# Mutating an antibody Fv against a CopZ family metallochaperone

The target is a CopZ family metallochaperone from Lamprocystis: MSIELKVTGMTCQHCARAVSRALASVPGVEGAAVKLETGMALIEGQVPAEPLIRAVVDAGYQAELFVPD

The starting Fv, with each chain numbered sequentially: VH: QVQLVQSGAEVKKPGASVKVSCKASGYTFTDYGISWVRQAPGQGIEWMGWIIPEDGDTNYAQKVQGRVTMTTDRSTSTAYMDLRSLRSDDTAVYYCARIIEFDPYSPPGVFGMGVWGQGTTVTVSS VL: DVVMTQSPLSLPVTLGQPASISCRSSQSLVFGKNLILLNWFQQRPGQSPRRLIYKASNRSSGVPDRFSGSGSGTDFTLKISRVEAEDVGFYYCMQNIQLPYTFGGGTKVEIK

Computed backbone of the complex, before any changes:
Amino acid sequence: MSIELKVTGMTCQHCARAVSRALASVPGVEGAAVKLETGMALIEGQVPAEPLIRAVVDAGYQAELFVPD
Amino acid sequence: QVQLVQSGAEVKKPGASVKVSCKASGYTFTDYGISWVRQAPGQGIEWMGWIIPEDGDTNYAQKVQGRVTMTTDRSTSTAYMDLRSLRSDDTAVYYCARIIEFDPYSPPGVFGMGVWGQGTTVTVSS
Amino acid sequence: DVVMTQSPLSLPVTLGQPASISCRSSQSLVFGKNLILLNWFQQRPGQSPRRLIYKASNRSSGVPDRFSGSGSGTDFTLKISRVEAEDVGFYYCMQNIQLPYTFGGGTKVEIK
């Protein structure tokens, strides 16, 4: 029920809030949290990675699916 | 199979303290927060506060500020709510619920409460 | 604090008929362009609350499609298109736009 993204291009809390808002607005997202310090985004919901990545890119940043070792 | 399991019912006298536990399973405990709410008999739901296990950050509702301490034990994936100086109007069912947060002090700060514990009845009577 | 006002407080319904519950907030729950920070919870007798609706109109996983949420700004509605016996209980709206998070006073749905 959750997806993690590695987000790059964020330099401040305003950036992290913008990314979080973009992710939270994607249909099917039940919630999102973005941590500036790690660049990690946690997304709750049954949502494919593609629209999530697109939302981050449309907000002016970069993202890729985080796959744990 | 995300699950929150709370400790059993408590009966207390005014002036005592109660510590309710909320054990999490089925997810990475430090990735999420825990919110606490209560519901007095026959009444609605009142938010008490939240805790973020990753760093121990807390926020308490003004009504319980000064009497409540929320903590976690990451080694057991358990959150705790300790309410002191109990009064009869603290009689309620206490619930924990899982939250996801980015910046809990500004929108779109905190989401979730889709997973709830089963509730813990605390009765305060003389 | 954001004040959440529900109506009606008690809603006796006939099985198979629609039901509608209103929630009004003391300030807008819209953040940014289109993010609406309003939730609906169901509490069946003897059970913990269950989230039905998030972001004003999105059903949580496992919630039947007879439940729908609508509204924006300060006025919100939960509808049950055809009430079933298992829908008896209390319904609460909750805002998550600012601390402290606040709930409506609740609406009791019961079969008449």

All structures and binding outcomes here are computed predictions, with no experimental measurements behind them.

1. The first candidate pairs heavy Asp31Ser with light Lys55Gln. The aspartate sits near the like-charged target Glu4, while the lysine hydrogen-bonds to the backbone of target Ala24, Val26 and Val29. The interface is predicted to be less stable, so the starting design remains the template. No reliable pose emerges. Losing the lysine's charged hydrogen bonds may outweigh any relief from repulsion, but the two effects cannot be separated.

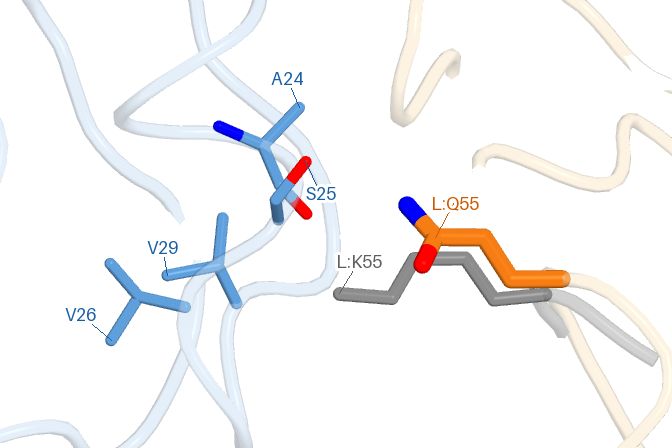
Light Lys55Gln laid onto the earlier pose near target Ala24, Ser25, Val26 and Val29, with the old side chain gray, the new one orange and target residues blue. These views use one predicted model apiece and draw its polar contacts as dashes; the text follows the consensus of the predictions, so the two can differ.

2. Light Tyr54Phe removes the hydroxyl from a framework ring lying against target Val29 and Glu30. This candidate is predicted to outbind the template and replaces it. The ring now also reaches target Gly28, whose backbone gains a hydrogen bond from light Asn58. A less polar ring probably settles more easily against this stretch.

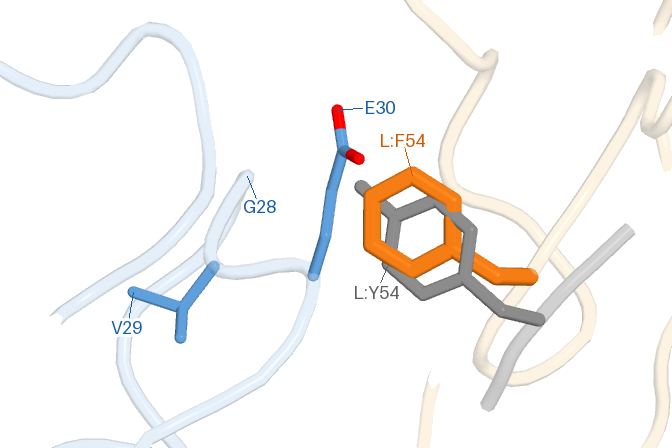
Light Tyr54Phe beside target Gly28, Val29 and Glu30.

3. Heavy Ile100Gln comes with light Phe31Thr. The CDR-H3 isoleucine covers target Gly31, Ala32, Ala33 and Leu42, and the CDR-L1 phenylalanine rests on target Arg21. The modelled interaction is greatly weakened, and the template stays. The candidate cannot be placed with confidence, perhaps because two hydrophobic contacts turn polar at once.

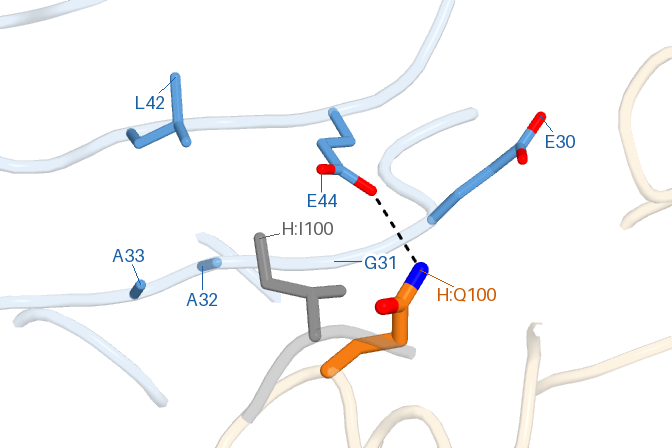
Heavy Ile100Gln with target Glu30 through Ala33, Leu42 and Glu44.

4. Light Gly32Asp and Leu35Ile both alter CDR-L1, where the glycine has no consistent target contact and the leucine meets target Ala24. Predicted binding rises, and both mutations enter the template. Light Ile35 spans target Ala24 and Ser25, while light Asp32 grazes that serine. The isoleucine's shape may fit better, and the acid may suit nearby target Arg21, though neither mutation is tested alone.

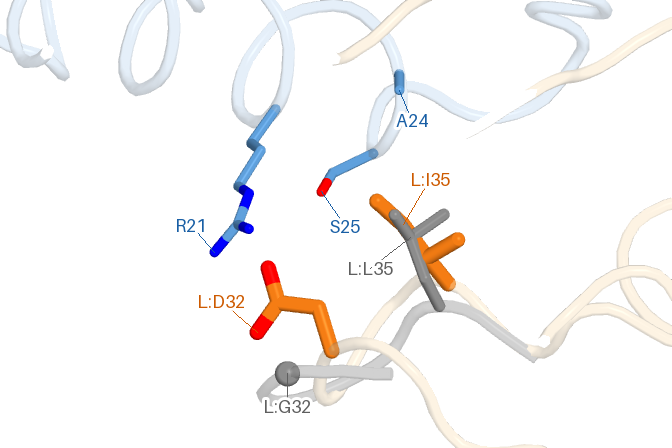
Light Leu35Ile and Gly32Asp near target Arg21, Ala24 and Ser25.

5. Heavy Tyr32Asn is combined with light Asn58Gly. The CDR-H1 tyrosine lies against target Leu42 and Glu44, hydrogen-bonding to the latter, and the CDR-L2 asparagine bonds to the backbone of target Gly28. In the prediction, the pair seems to hurt binding badly and is dropped. There is no dependable pose, but the shorter side chains probably cannot reach these partners.

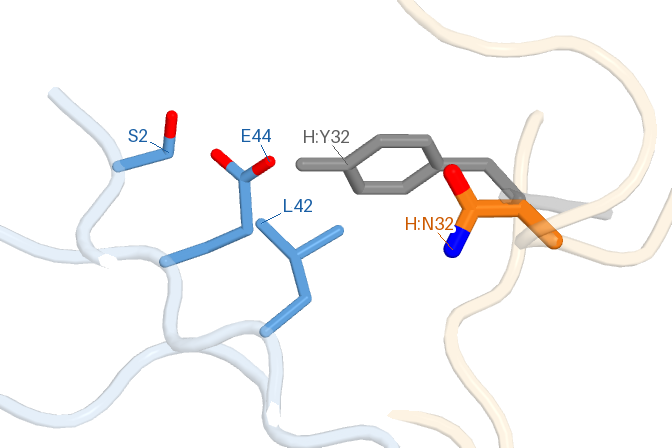
Heavy Tyr32Asn with target Ser2, Leu42 and Glu44.

6. Heavy Arg98Gln changes a residue salt-bridged to target Glu44, and light Phe31Asp changes the ring on target Arg21. The computed interface is far less stable, leaving the template unchanged. The pose is uncertain. Glutamine cannot supply the bridge's positive charge, and aspartate, although opposite in charge to arginine, may be a poor substitute for a broad aromatic face.

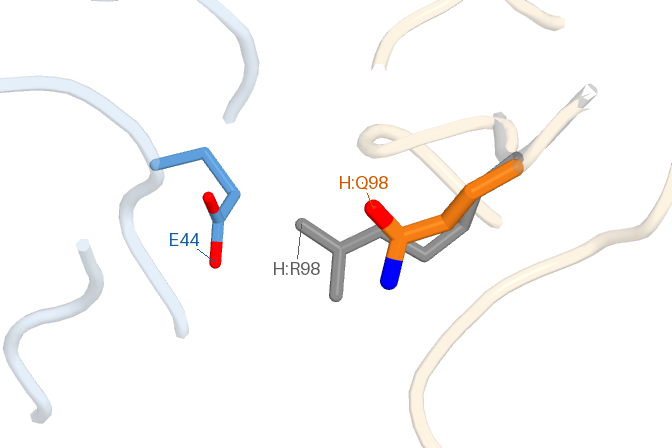
Heavy Arg98Gln laid onto the earlier pose beside target Glu44.

7. Heavy Phe102Val and Pro104Phe both fall in CDR-H3. The original phenylalanine makes a backbone hydrogen bond with target Ser20, while the proline has no lasting contact. The candidate is expected to outbind the template and takes its place. Heavy Phe104 lies along the target helix at Arg17, Ser20, Arg21 and Ala24, heavy Val102 just brushes target Ala32, and light Arg51 gains packing against target Glu30. Covering the helix plausibly repays the losses: heavy Asp103 gives up salt bridges to target Arg17 and Arg21, and heavy Ile100 leaves target Leu42.

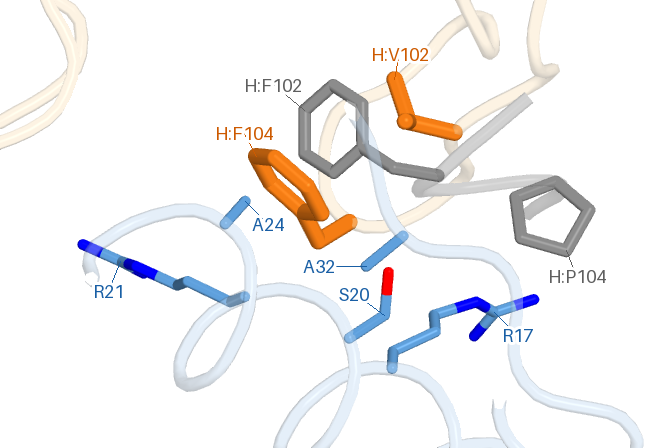
Heavy Pro104Phe and Phe102Val, with the old binder laid onto the new pose, near target Arg17, Ser20, Arg21, Ala24 and Ala32.

8. Heavy Glu101Phe and Pro108Asp replace a glutamate that skims target Ala32 and Ala33 and a proline that now lacks a regular partner. The predicted interaction is weakened, so neither is kept. Neither new side chain adds a contact, but heavy Phe104 loses target Arg17, Ser20 and Arg21. The loop seems to rearrange, and its gains apparently fall short: heavy Val102, Asp103 and Tyr105 engage target Ser20, Arg17 and Gln13, respectively.

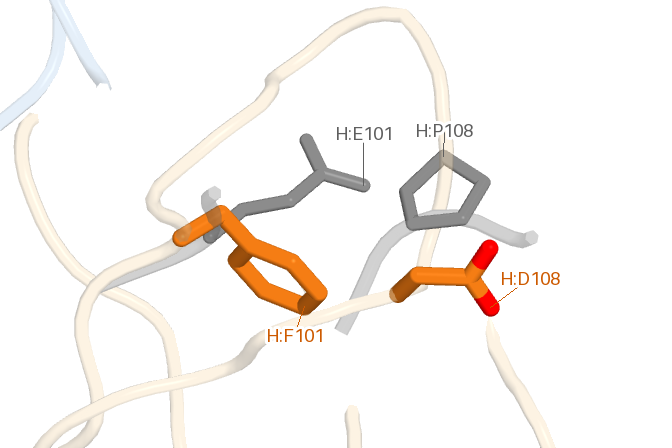
Heavy Glu101Phe and Pro108Asp, with no target residue close enough to draw.

9. Heavy Ile100Leu and Phe104Tyr alter the residue over target Gly31 through Ala33 and the ring along the target helix. Modelled binding drops sharply, and the template stands. Heavy Leu100 keeps the same partners, but heavy Tyr104 misses target Arg17, and light Phe31 loses target Arg21. The hydroxyl may disturb packing around the arginines, although the leucine could also contribute.

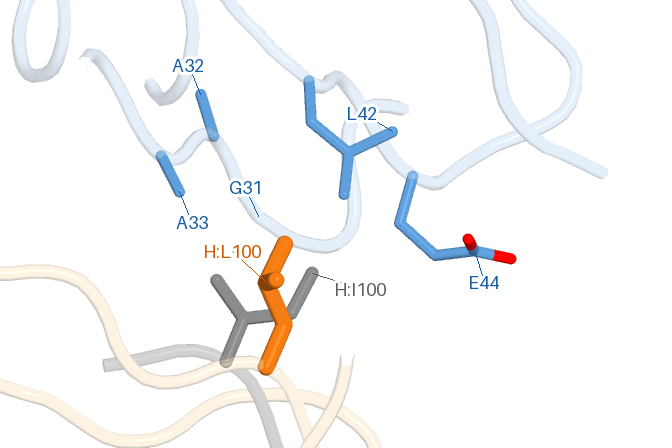
Heavy Ile100Leu with target Gly31, Ala32, Ala33, Leu42 and Glu44.

10. Heavy Glu101Phe now accompanies heavy Val102Phe. Both old residues lightly touch target Ala32, and the glutamate also skims target Ala33. The computation suggests that this hurts binding, so the pair is set aside. Heavy Phe101 stays peripheral, heavy Phe102 and Phe111 meet target Ala24, and heavy Tyr105 reaches target Arg17. Heavy Phe104 loses both of those target residues and Ser20, suggesting that neighbouring rings compete for one surface.

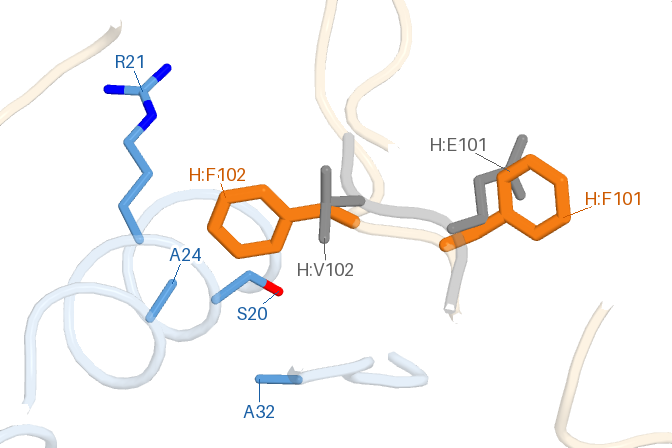
Heavy Val102Phe and Glu101Phe near target Ser20, Arg21, Ala24 and Ala32.

11. Light Asn34Thr changes a CDR-L1 residue nestled against target Ser25. The interface is predicted to be less stable, and the template keeps asparagine. Threonine scarcely reaches the serine, and heavy Asp103 loses target Arg17, although light Asp32 gains packing with target Arg21. The shorter, branched side chain probably fits this spot less well.

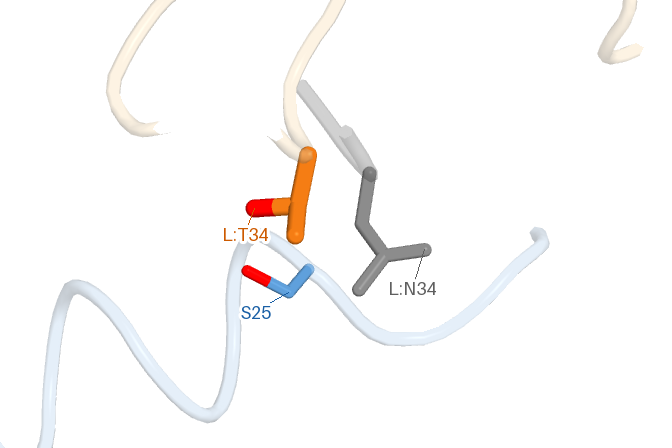
Light Asn34Thr beside target Ser25.

12. Light Phe54Tyr returns the hydroxyl to the ring over target Gly28, Val29 and Glu30. The candidate is predicted to underperform the template, so phenylalanine stays. Tyrosine retains those contacts and even adds a hydrogen bond to the backbone of target Gly28. That bond may not repay the cost of stripping water from the hydroxyl, which would also fit candidate 2.

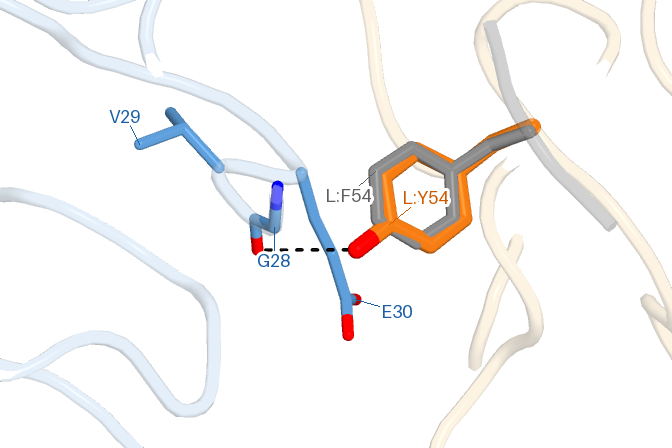
Light Phe54Tyr beside target Gly28, Val29 and Glu30.

13. Light Asn58Arg replaces the residue hydrogen-bonded to the backbone of target Gly28. The computed interaction is weakened, and the mutation is discarded. Arginine leans on target Pro27 instead, while heavy Asp31 comes near the like-charged target Glu4. Losing a well-placed hydrogen bond is a likely cause.

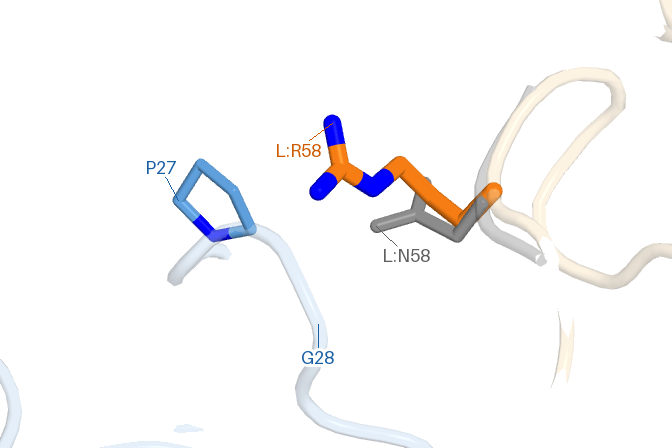
Light Asn58Arg with target Pro27 and Gly28.

14. Heavy Ile100Leu is paired with light Phe31Tyr. The isoleucine covers target Gly31 through Ala33, and the phenylalanine rests on target Arg21. Predicted binding drops, so the template is retained. Leucine again keeps the same partners, whereas tyrosine makes only a glancing contact with the arginine. That looser contact may matter, but a cost from leucine's different branching cannot be excluded.

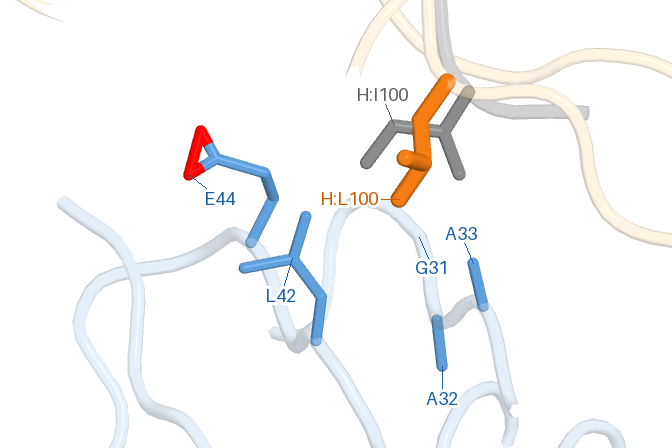
Heavy Ile100Leu near target Gly31, Ala32, Ala33, Leu42 and Glu44.

15. Heavy Val102Phe joins light Asn34Thr, replacing a valine that brushes target Ala32 and an asparagine against target Ser25. As modelled, the pair seems to hurt binding and is not carried forward. Heavy Phe102 covers target Ser20, Ala24 and Ala32, light Thr34 hydrogen-bonds to target Ser25, and heavy Ile100 regains target Leu42, yet heavy Phe104 loses target Arg17. Ring crowding is possible, but the threonine is already unfavorable alone and could explain the result.

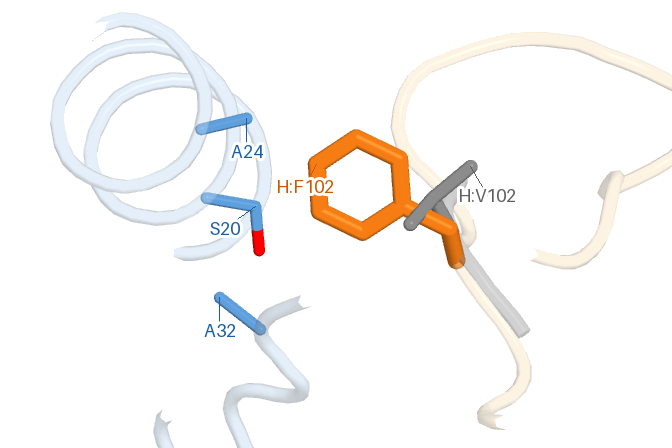
Heavy Val102Phe with target Ser20, Ala24 and Ala32.

The best design overall is candidate 7: VH: QVQLVQSGAEVKKPGASVKVSCKASGYTFTDYGISWVRQAPGQGIEWMGWIIPEDGDTNYAQKVQGRVTMTTDRSTSTAYMDLRSLRSDDTAVYYCARIIEVDFYSPPGVFGMGVWGQGTTVTVSS VL: DVVMTQSPLSLPVTLGQPASISCRSSQSLVFDKNIILLNWFQQRPGQSPRRLIFKASNRSSGVPDRFSGSGSGTDFTLKISRVEAEDVGFYYCMQNIQLPYTFGGGTKVEIK

It carries heavy Phe102Val and Pro104Phe with light Gly32Asp, Leu35Ile and Tyr54Phe. Its interface is confidently modelled, and it is predicted to bind far better than the starting Fv.

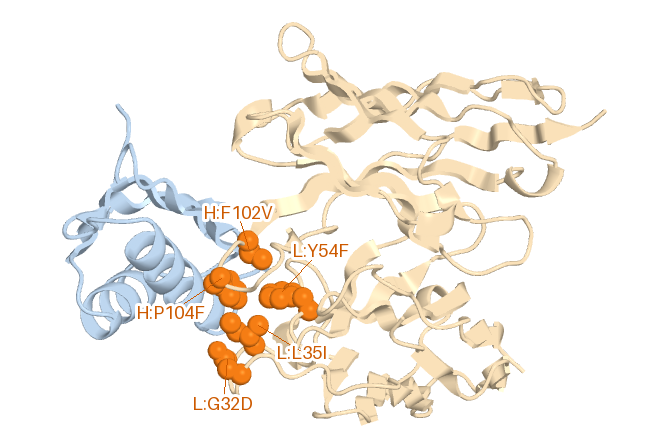
The final complex, with the target pale blue, the binder pale orange and side chains that differ from the start as orange spheres.

Along the target helix, the predictions favor phenylalanine at heavy 104 and light 31, both lying against target Arg21. Nearby, the best design has light Asp32 salt-bridged to that arginine, light Asn34 against target Ser25, and light Ile35 over target Ala24 and Ser25. Across the following target loop and strand, the predictions favor hydrophobic cover from light Phe54 and heavy Ile100, with light Lys55 and Asn58 hydrogen-bonding to the target backbone.

Complementary polar groups complete the modelled interface. Heavy Arg98 and Tyr32 hold target Glu44, light Arg51 pairs with target Glu30, and heavy Glu54 pairs with target Lys35, though the last two pairs are never mutated.

The predictions argue against shortening or neutralizing the tested polar anchors, making the hydrophobic contacts polar, adding hydroxyls to the contacting phenylalanines, or crowding heavy Phe104 with more rings. The preferences at light 34, 54 and 58 are the clearest because single mutations isolate them, while the others are inferred from paired changes.